The target is an HNH nuclease domain-containing protein from Pseudomonadota, and the sequence used here may be just one domain of it. The binding site is a helical surface near its N-terminus, together with the loops that follow.

Target sequence: MTGRKLQDRRLRVWSADPHCAHCGALTAYPEGFELDHKVSLHDGGADTDENSQVLCVSRDAHGRKVGCHDAKTRQDMGYRSRT

Starting design, a 94-residue minibinder: SAYSKVKRATKKVVSKAGPKTAKKLLAQRDAIIKEFKGYEDDELITRAIYYMMIVTLEEEIKELKKENNKSSKEQQKMLEKLKKEIEKELKKLQ

A model of the two together, with the target as the first chain:
Amino acid sequence: MTGRKLQDRRLRVWSADPHCAHCGALTAYPEGFELDHKVSLHDGGADTDENSQVLCVSRDAHGRKVGCHDAKTRQDMGYRSRT
Amino acid sequence: SAYSKVKRATKKVVSKAGPKTAKKLLAQRDAIIKEFKGYEDDELITRAIYYMMIVTLEEEIKELKKENNKSSKEQQKMLEKLKKEIEKELKKLQ
């Protein structure tokens, strides 16, 4: 999903619950979060609002992306590389 | 309507917040309304605007805490009260 449809979903999902699903922090629209699939598409998750959640994103003092979205991405990559 | 209430709440926040915060709030409100122009879920738009106001107030409060002087403490107190008022209105939408 890209473009206008993705932007609409971002606003709908964030407006329904703007808190990070992992740490509970209230996130800023539009740059303070990313959408995340609760169940990945590769694992059979649906591309729907119901399978979408907000994970926080921020930047450290050096401008690098940090937060629960980045941490989950690293966990997913680490898990897959061990199998 | 819920939209009429959020318009009044926005005016109240803009009148009390600092000029940088006021400008950001109006720009973000207009962007949300534009994105949802054809969308008929008034409650969703209202929740989005209320949450945006809370986030933006929290950002100003954080900056005021850094200044930590008599004037900034008075402003912080006013904005925290306003944030609590918005949080109460948001709960009524649930």

At the start, binder helix 2 places E35 against target Q7, with hydrogen bonds to Q7 and Y29, and F36 against L11. The binder's loop residue Y39 rests on target R12. From binder helix 3, L44 packs against target R12 and S15, Y51 against W14 and P18, I54 against L26, and V55 against L26 and A28.

Every binding outcome below comes from evaluating the interface of a predicted structure, so neither structures nor outcomes are measured. Each mutant is built on the running best and compared with it, and all mutations are in the binder.

## Mutant 1: R47M

R47M is predicted to weaken binding. Binder R47, on helix 3, only grazes target S15 and A16, yet with methionine there the complex has no dependable modelled arrangement. Methionine keeps a long, flexible chain but lacks arginine's charge and hydrogen-bond donors. Those may matter, although such faint starting contacts do not explain the result.

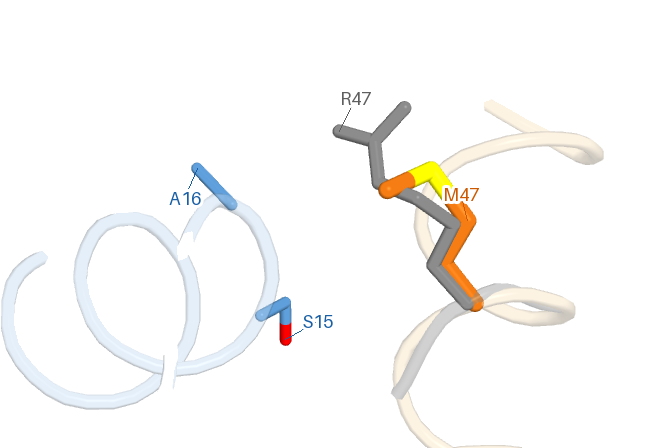
R47M near target S15 and A16, with the mutant laid onto the earlier pose, the old side chain gray, the new one orange and target residues blue. Only one of the repeated predictions is pictured each time, with dashes for its possible hydrogen bonds; some don't hold up in repeat predictions, and the text doesn't count them.

## Mutant 2: R47A

With R47A, computed binding goes down. Alanine suits a helix well, but it has no way to reach across to target S15 and A16, and the binder cannot be placed with confidence. Since long and short nonpolar replacements both fall short, arginine's polar tip is plausibly the useful part.

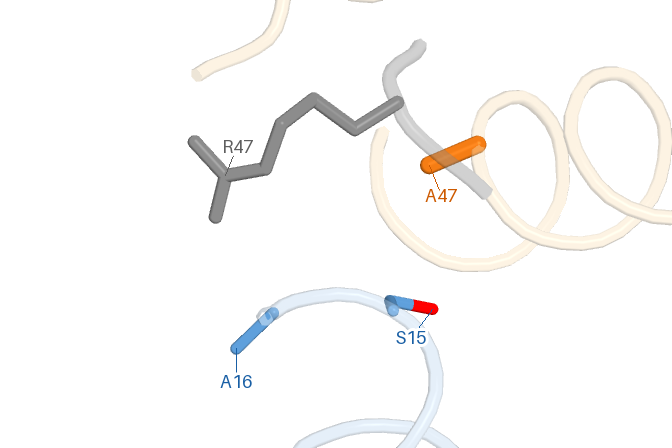
R47A beside target S15 and A16.

## Mutant 3: I32M/R47W

Predicted affinity decreases for I32M/R47W. Binder I32, on helix 2, has no consistent contact with the target, while tryptophan puts a large, rigid ring where R47 brushes S15 and A16. The docking again becomes uncertain. Losing the arginine could be enough, given the previous mutants, but the effect of I32M cannot be separated out.

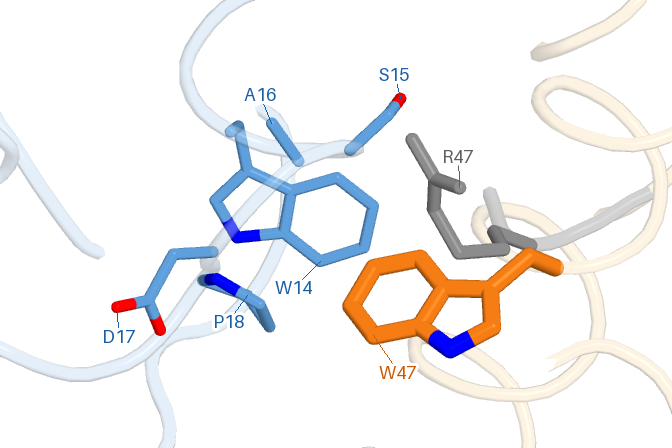
R47W, with the mutant laid onto the earlier pose, near target W14, S15, A16, D17 and P18.

## Mutant 4: F36P/L44G

F36P/L44G is expected to reduce affinity. It removes the binder ring that lies on target L11 and the leucine that lies on R12 and S15, leaving no reliable binding position. Both replacements are also hard on helices: proline lacks a backbone NH, and glycine favors a flexible chain. Lost packing or disturbed helices could be responsible, at either position.

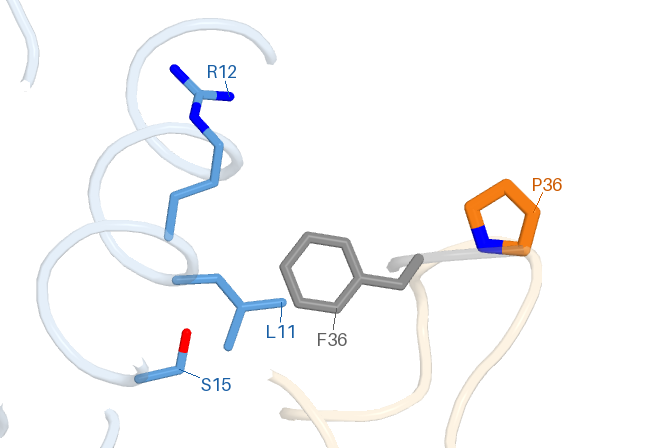
F36P with target L11, R12 and S15.

## Mutant 5: Y51F

Y51F leaves predicted binding about the same. On binder helix 3, phenylalanine packs against target W14 and P18 just as tyrosine does. This suggests that the aromatic ring does the work against these largely nonpolar partners and the hydroxyl adds little. The running best keeps Y51.

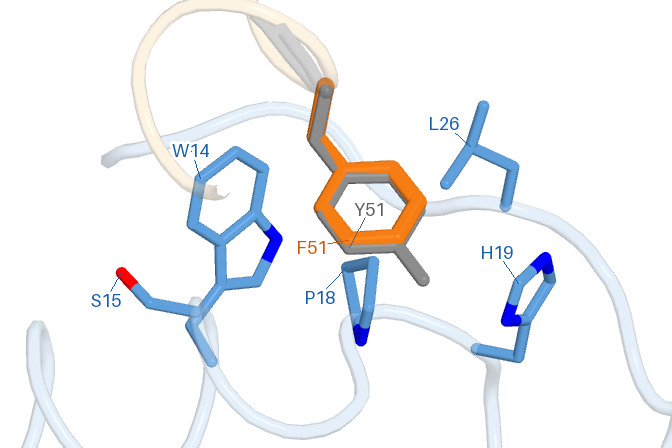
Y51F among target W14, S15, P18, H19 and L26.

## Mutant 6: F36Y

Predicted binding is weaker with F36Y. Binder F36 sits against target L11, and adding a hydroxyl to the ring leaves the placement of the binder in doubt. A polar group pushed into a hydrophobic contact has to shed water and may find no partner to compensate. That is a reasonable inference here, though there is no trustworthy mutant pose to check it against.

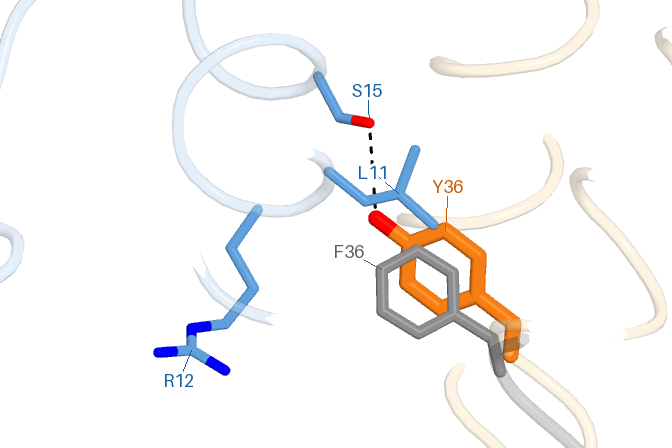
F36Y next to target L11, R12 and S15.

## Mutant 7: E58Q/E59R

With E58Q/E59R, computed binding goes up sharply. Both positions are on binder helix 3. Position 58 only skims target L26, whether it is glutamate or glutamine. Position 59 changes more: the glutamate hardly reaches target A28, whereas the arginine forms a salt bridge with target E31. Binder M52 also picks up packing against target Y29.

The pair removes two negative charges and adds a positive one, which should suit a part of the target carrying an acidic side chain. The salt bridge is the most obvious explanation, but neither mutation is tested alone, so the credit belongs to the pair. Both are carried forward in the new running best.

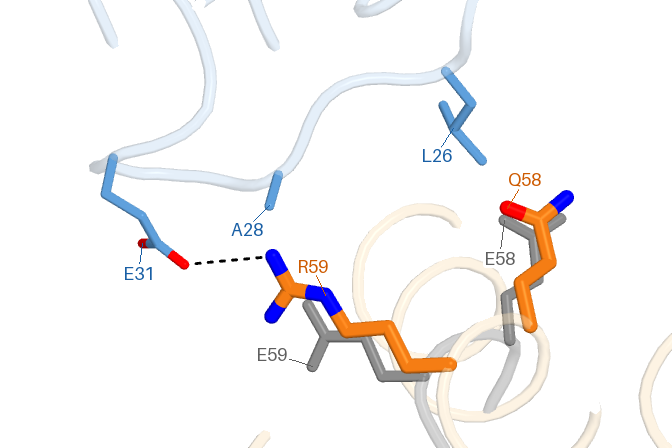
E58Q and E59R with target L26, A28 and E31.

## Mutant 8: M52Y

M52Y is predicted to weaken binding greatly. In the running best, M52 on binder helix 3 nestles against target W14, A28 and Y29. With tyrosine, no convincing complex emerges. Methionine can bend to fit between such neighbors, while a broad, rigid ring with a polar end probably cannot. M52 stays.

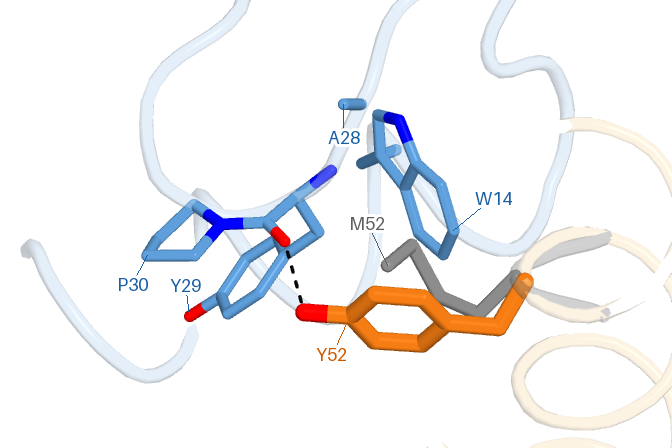
M52Y near target W14, A28, Y29 and P30.

## Mutant 9: Y39F

Predicted affinity increases with Y39F. In the running best, this binder loop tyrosine hydrogen-bonds to target D8. Phenylalanine gives up that bond and packs against D8 and R12, while the contact between binder M52 and target Y29 drops away.

An exposed hydrogen bond competes with water and can be worth little overall. Without it, the ring may be freer to settle against the carbon portions of these charged side chains. Y39F joins E58Q/E59R in the running best.

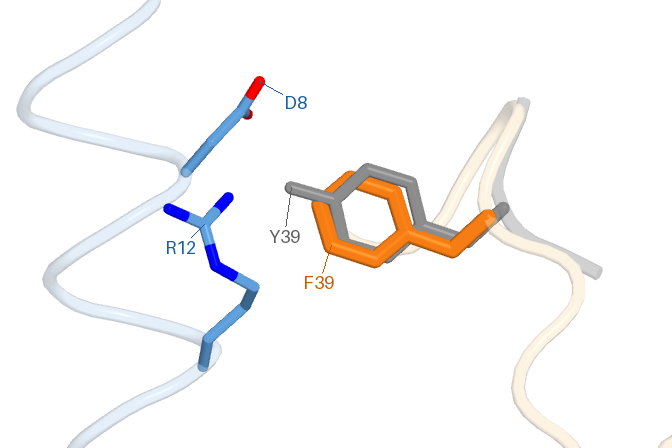
Y39F with target D8 and R12.

## Mutant 10: L44I

L44I makes essentially no difference to computed binding. Binder L44 covers target R12, S15 and A16, whereas isoleucine, which branches closer to the backbone, covers L11 and R12.

Other contacts shuffle too. Binder F36 gains target Y29, M52 gains W14, and F39 trades R12 for L11. Meanwhile binder E35 loses target L11, and Y51 loses H19. The gains and losses appear to cancel, and leucine is retained.

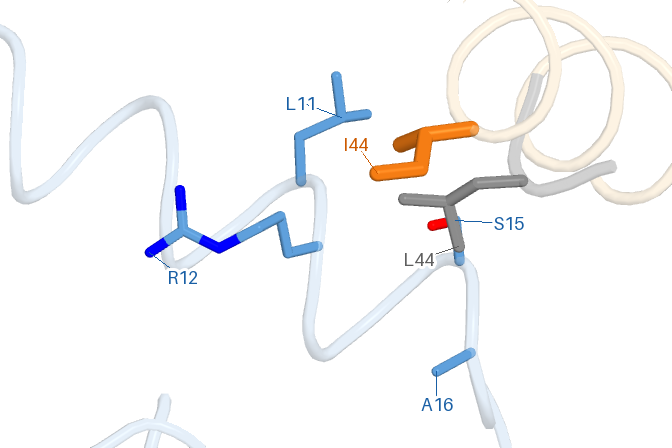
L44I against target L11, R12, S15 and A16.

## Mutant 11: K91R

Predicted binding holds roughly steady with K91R. The position is on binder helix 4, and neither lysine nor arginine makes a lasting contact with the target. That is unsurprising for a swap that preserves charge away from the interface, and it is not carried forward.

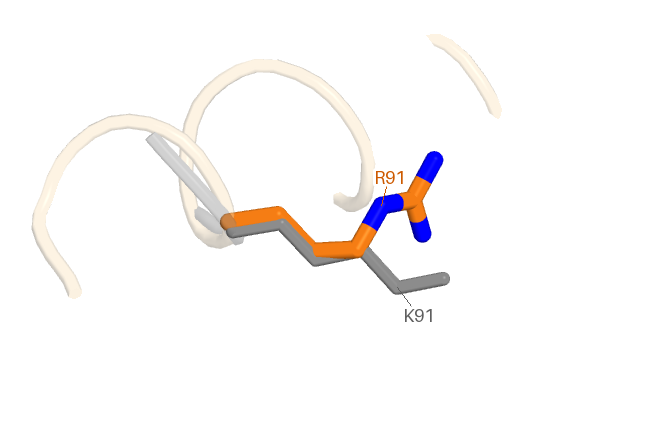
K91R, with no target residue close enough to be drawn.

## Mutant 12: E35F/R47E

For E35F/R47E, computed binding goes down. The binder also docks differently. In the running best, its E35 lies against target L11, and its R47 now hydrogen-bonds to the backbone of target A16. In the new arrangement, F35 packs against target Q7, P30 and E31, and E47 ends up close to the like-charged target D8.

A glutamate carboxylate cannot donate a hydrogen bond as arginine does, and repulsion from D8 may add to the cost. With two mutations and a changed pose, however, the decline cannot be pinned on either one.

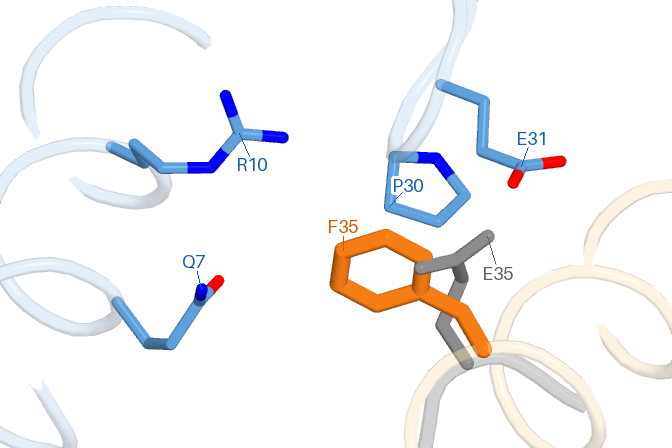
E35F, with the old binder laid onto the new pose, near target Q7, R10, P30 and E31.

## Mutant 13: I32L

I32L is expected to enhance affinity. Isoleucine at this spot on binder helix 2 makes only glancing contact with target W14, while leucine packs against target Y29. Binder F39 also adds a contact with target L11.

The two side chains are the same size, so shape is the likely difference. Leucine branches farther from the backbone, which may bring its methyl groups up to the Y29 ring, and it generally favors helices more. The running best now carries I32L/Y39F/E58Q/E59R.

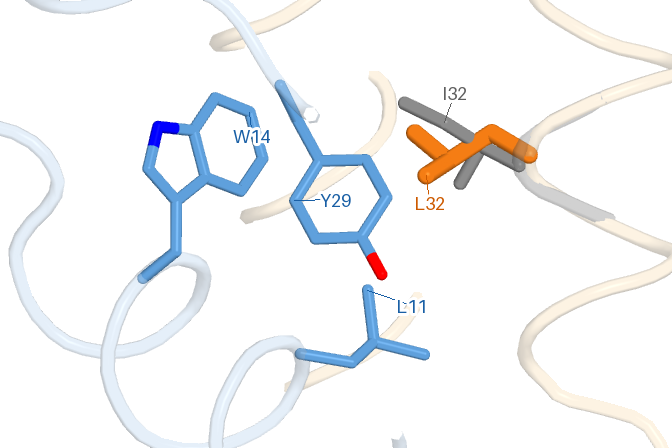
I32L with target L11, W14 and Y29.

## Mutant 14: L44I

On this background, L44I decreases predicted affinity. As before, position 44 shifts from target R12, S15 and A16 to L11 and R12, binder E35 loses target L11, and Y51 loses H19. This time binder A48 also loses target S15, and the only gain elsewhere is a hydrogen bond from binder R47 to the S15 backbone.

Isoleucine seems to give up the same packing in both settings, with less to offset it here. A mutation that is neutral in one design need not stay neutral after another position changes. L44 remains.

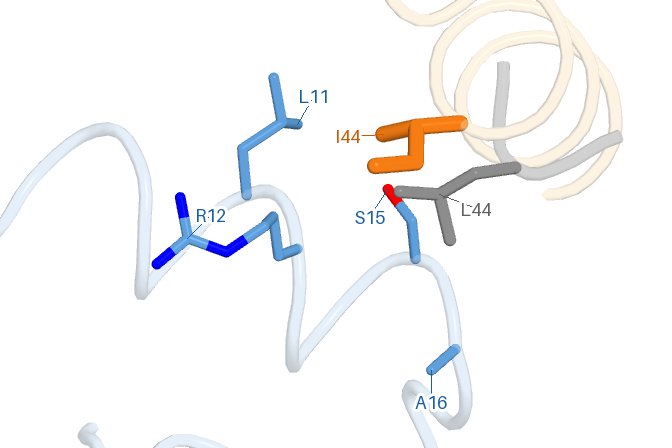
L44I beside target L11, R12, S15 and A16.

## Mutant 15: R47M

Predicted binding is much weaker when R47M is made in the current running best. Binder R47 here hydrogen-bonds to the backbone of target A16, which a methionine side chain cannot do in its place, and the mutant has no well-defined docking position. This fits the idea from the earlier substitutions that arginine's polar tip helps locate helix 3 on the target.

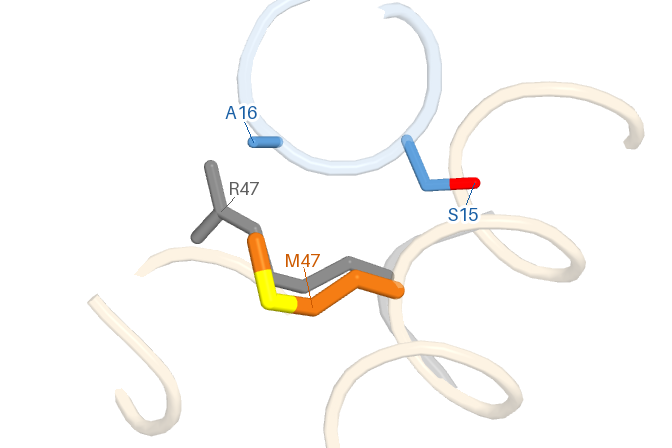
R47M next to target S15 and A16.

## Mutant 16: L44W/Q58M

L44W/Q58M is expected to reduce affinity substantially. The mutated residues keep their partners: binder W44 still lies on target R12, S15 and A16, and M58 is as marginal against L26 as the glutamine it replaces.

The changes show up around them. Binder E35 loses its packing on target L11 and Y29, and A48 moves from S15 to W14. Binder F36 gains target Y29, and R47 gains a hydrogen bond to the S15 backbone. The bulky tryptophan may be nudging the helices out of their best fit, but Q58M could contribute too. Neither mutation is kept.

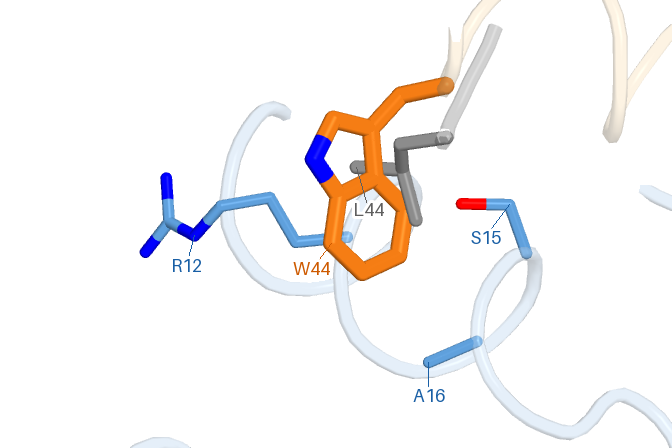
L44W against target R12, S15 and A16.

## What the predictions favor

The best design overall is mutant 13, which carries I32L/Y39F/E58Q/E59R and has far stronger predicted binding than the start, with a confidently modelled interface.

Final sequence: SAYSKVKRATKKVVSKAGPKTAKKLLAQRDALIKEFKGFEDDELITRAIYYMMIVTLQREIKELKKENNKSSKEQQKMLEKLKKEIEKELKKLQ

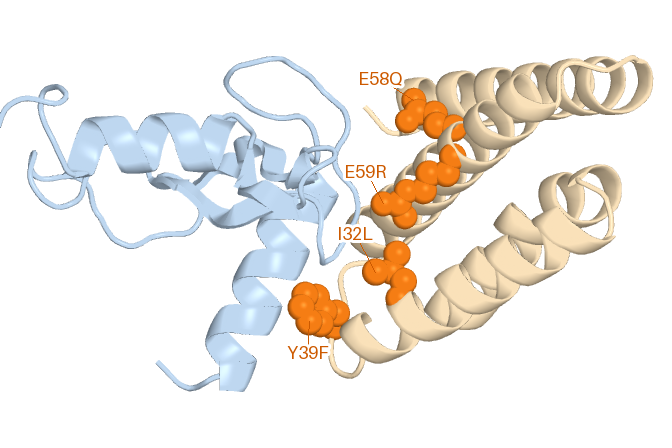
The whole final complex, with the target pale blue, the binder pale orange and the side chains that differ from the start as orange spheres.

Along the target's helical surface, the predictions favor closely fitted nonpolar side chains. Binder F36 covers target L11, F39 covers D8, L11 and R12, and L44 covers R12, S15 and A16, with the small A48 against S15. Phenylalanine is preferred to tyrosine at both 36 and 39.

Toward the target's loops, binder position 51 takes either tyrosine or phenylalanine against W14 and P18. Binder I54 and V55 supply aliphatic packing on target L26, with V55 also reaching A28. Leucine at 32 suits target Y29, and the flexible methionine at 52 is worth keeping.

Polar contacts complete the modelled interface. Binder R47 hydrogen-bonds to the backbone of target A16, E35 to Y29, and the backbone of K37 to R4. Binder R59, introduced together with Q58, pairs with target E31.

The predictions argue against replacing R47, putting tyrosine at 36 or 52, or returning to the acidic pair at 58 and 59. Leucine is the safest choice at 44: isoleucine is neutral at best, and the double mutants containing glycine or tryptophan there both lower predicted affinity.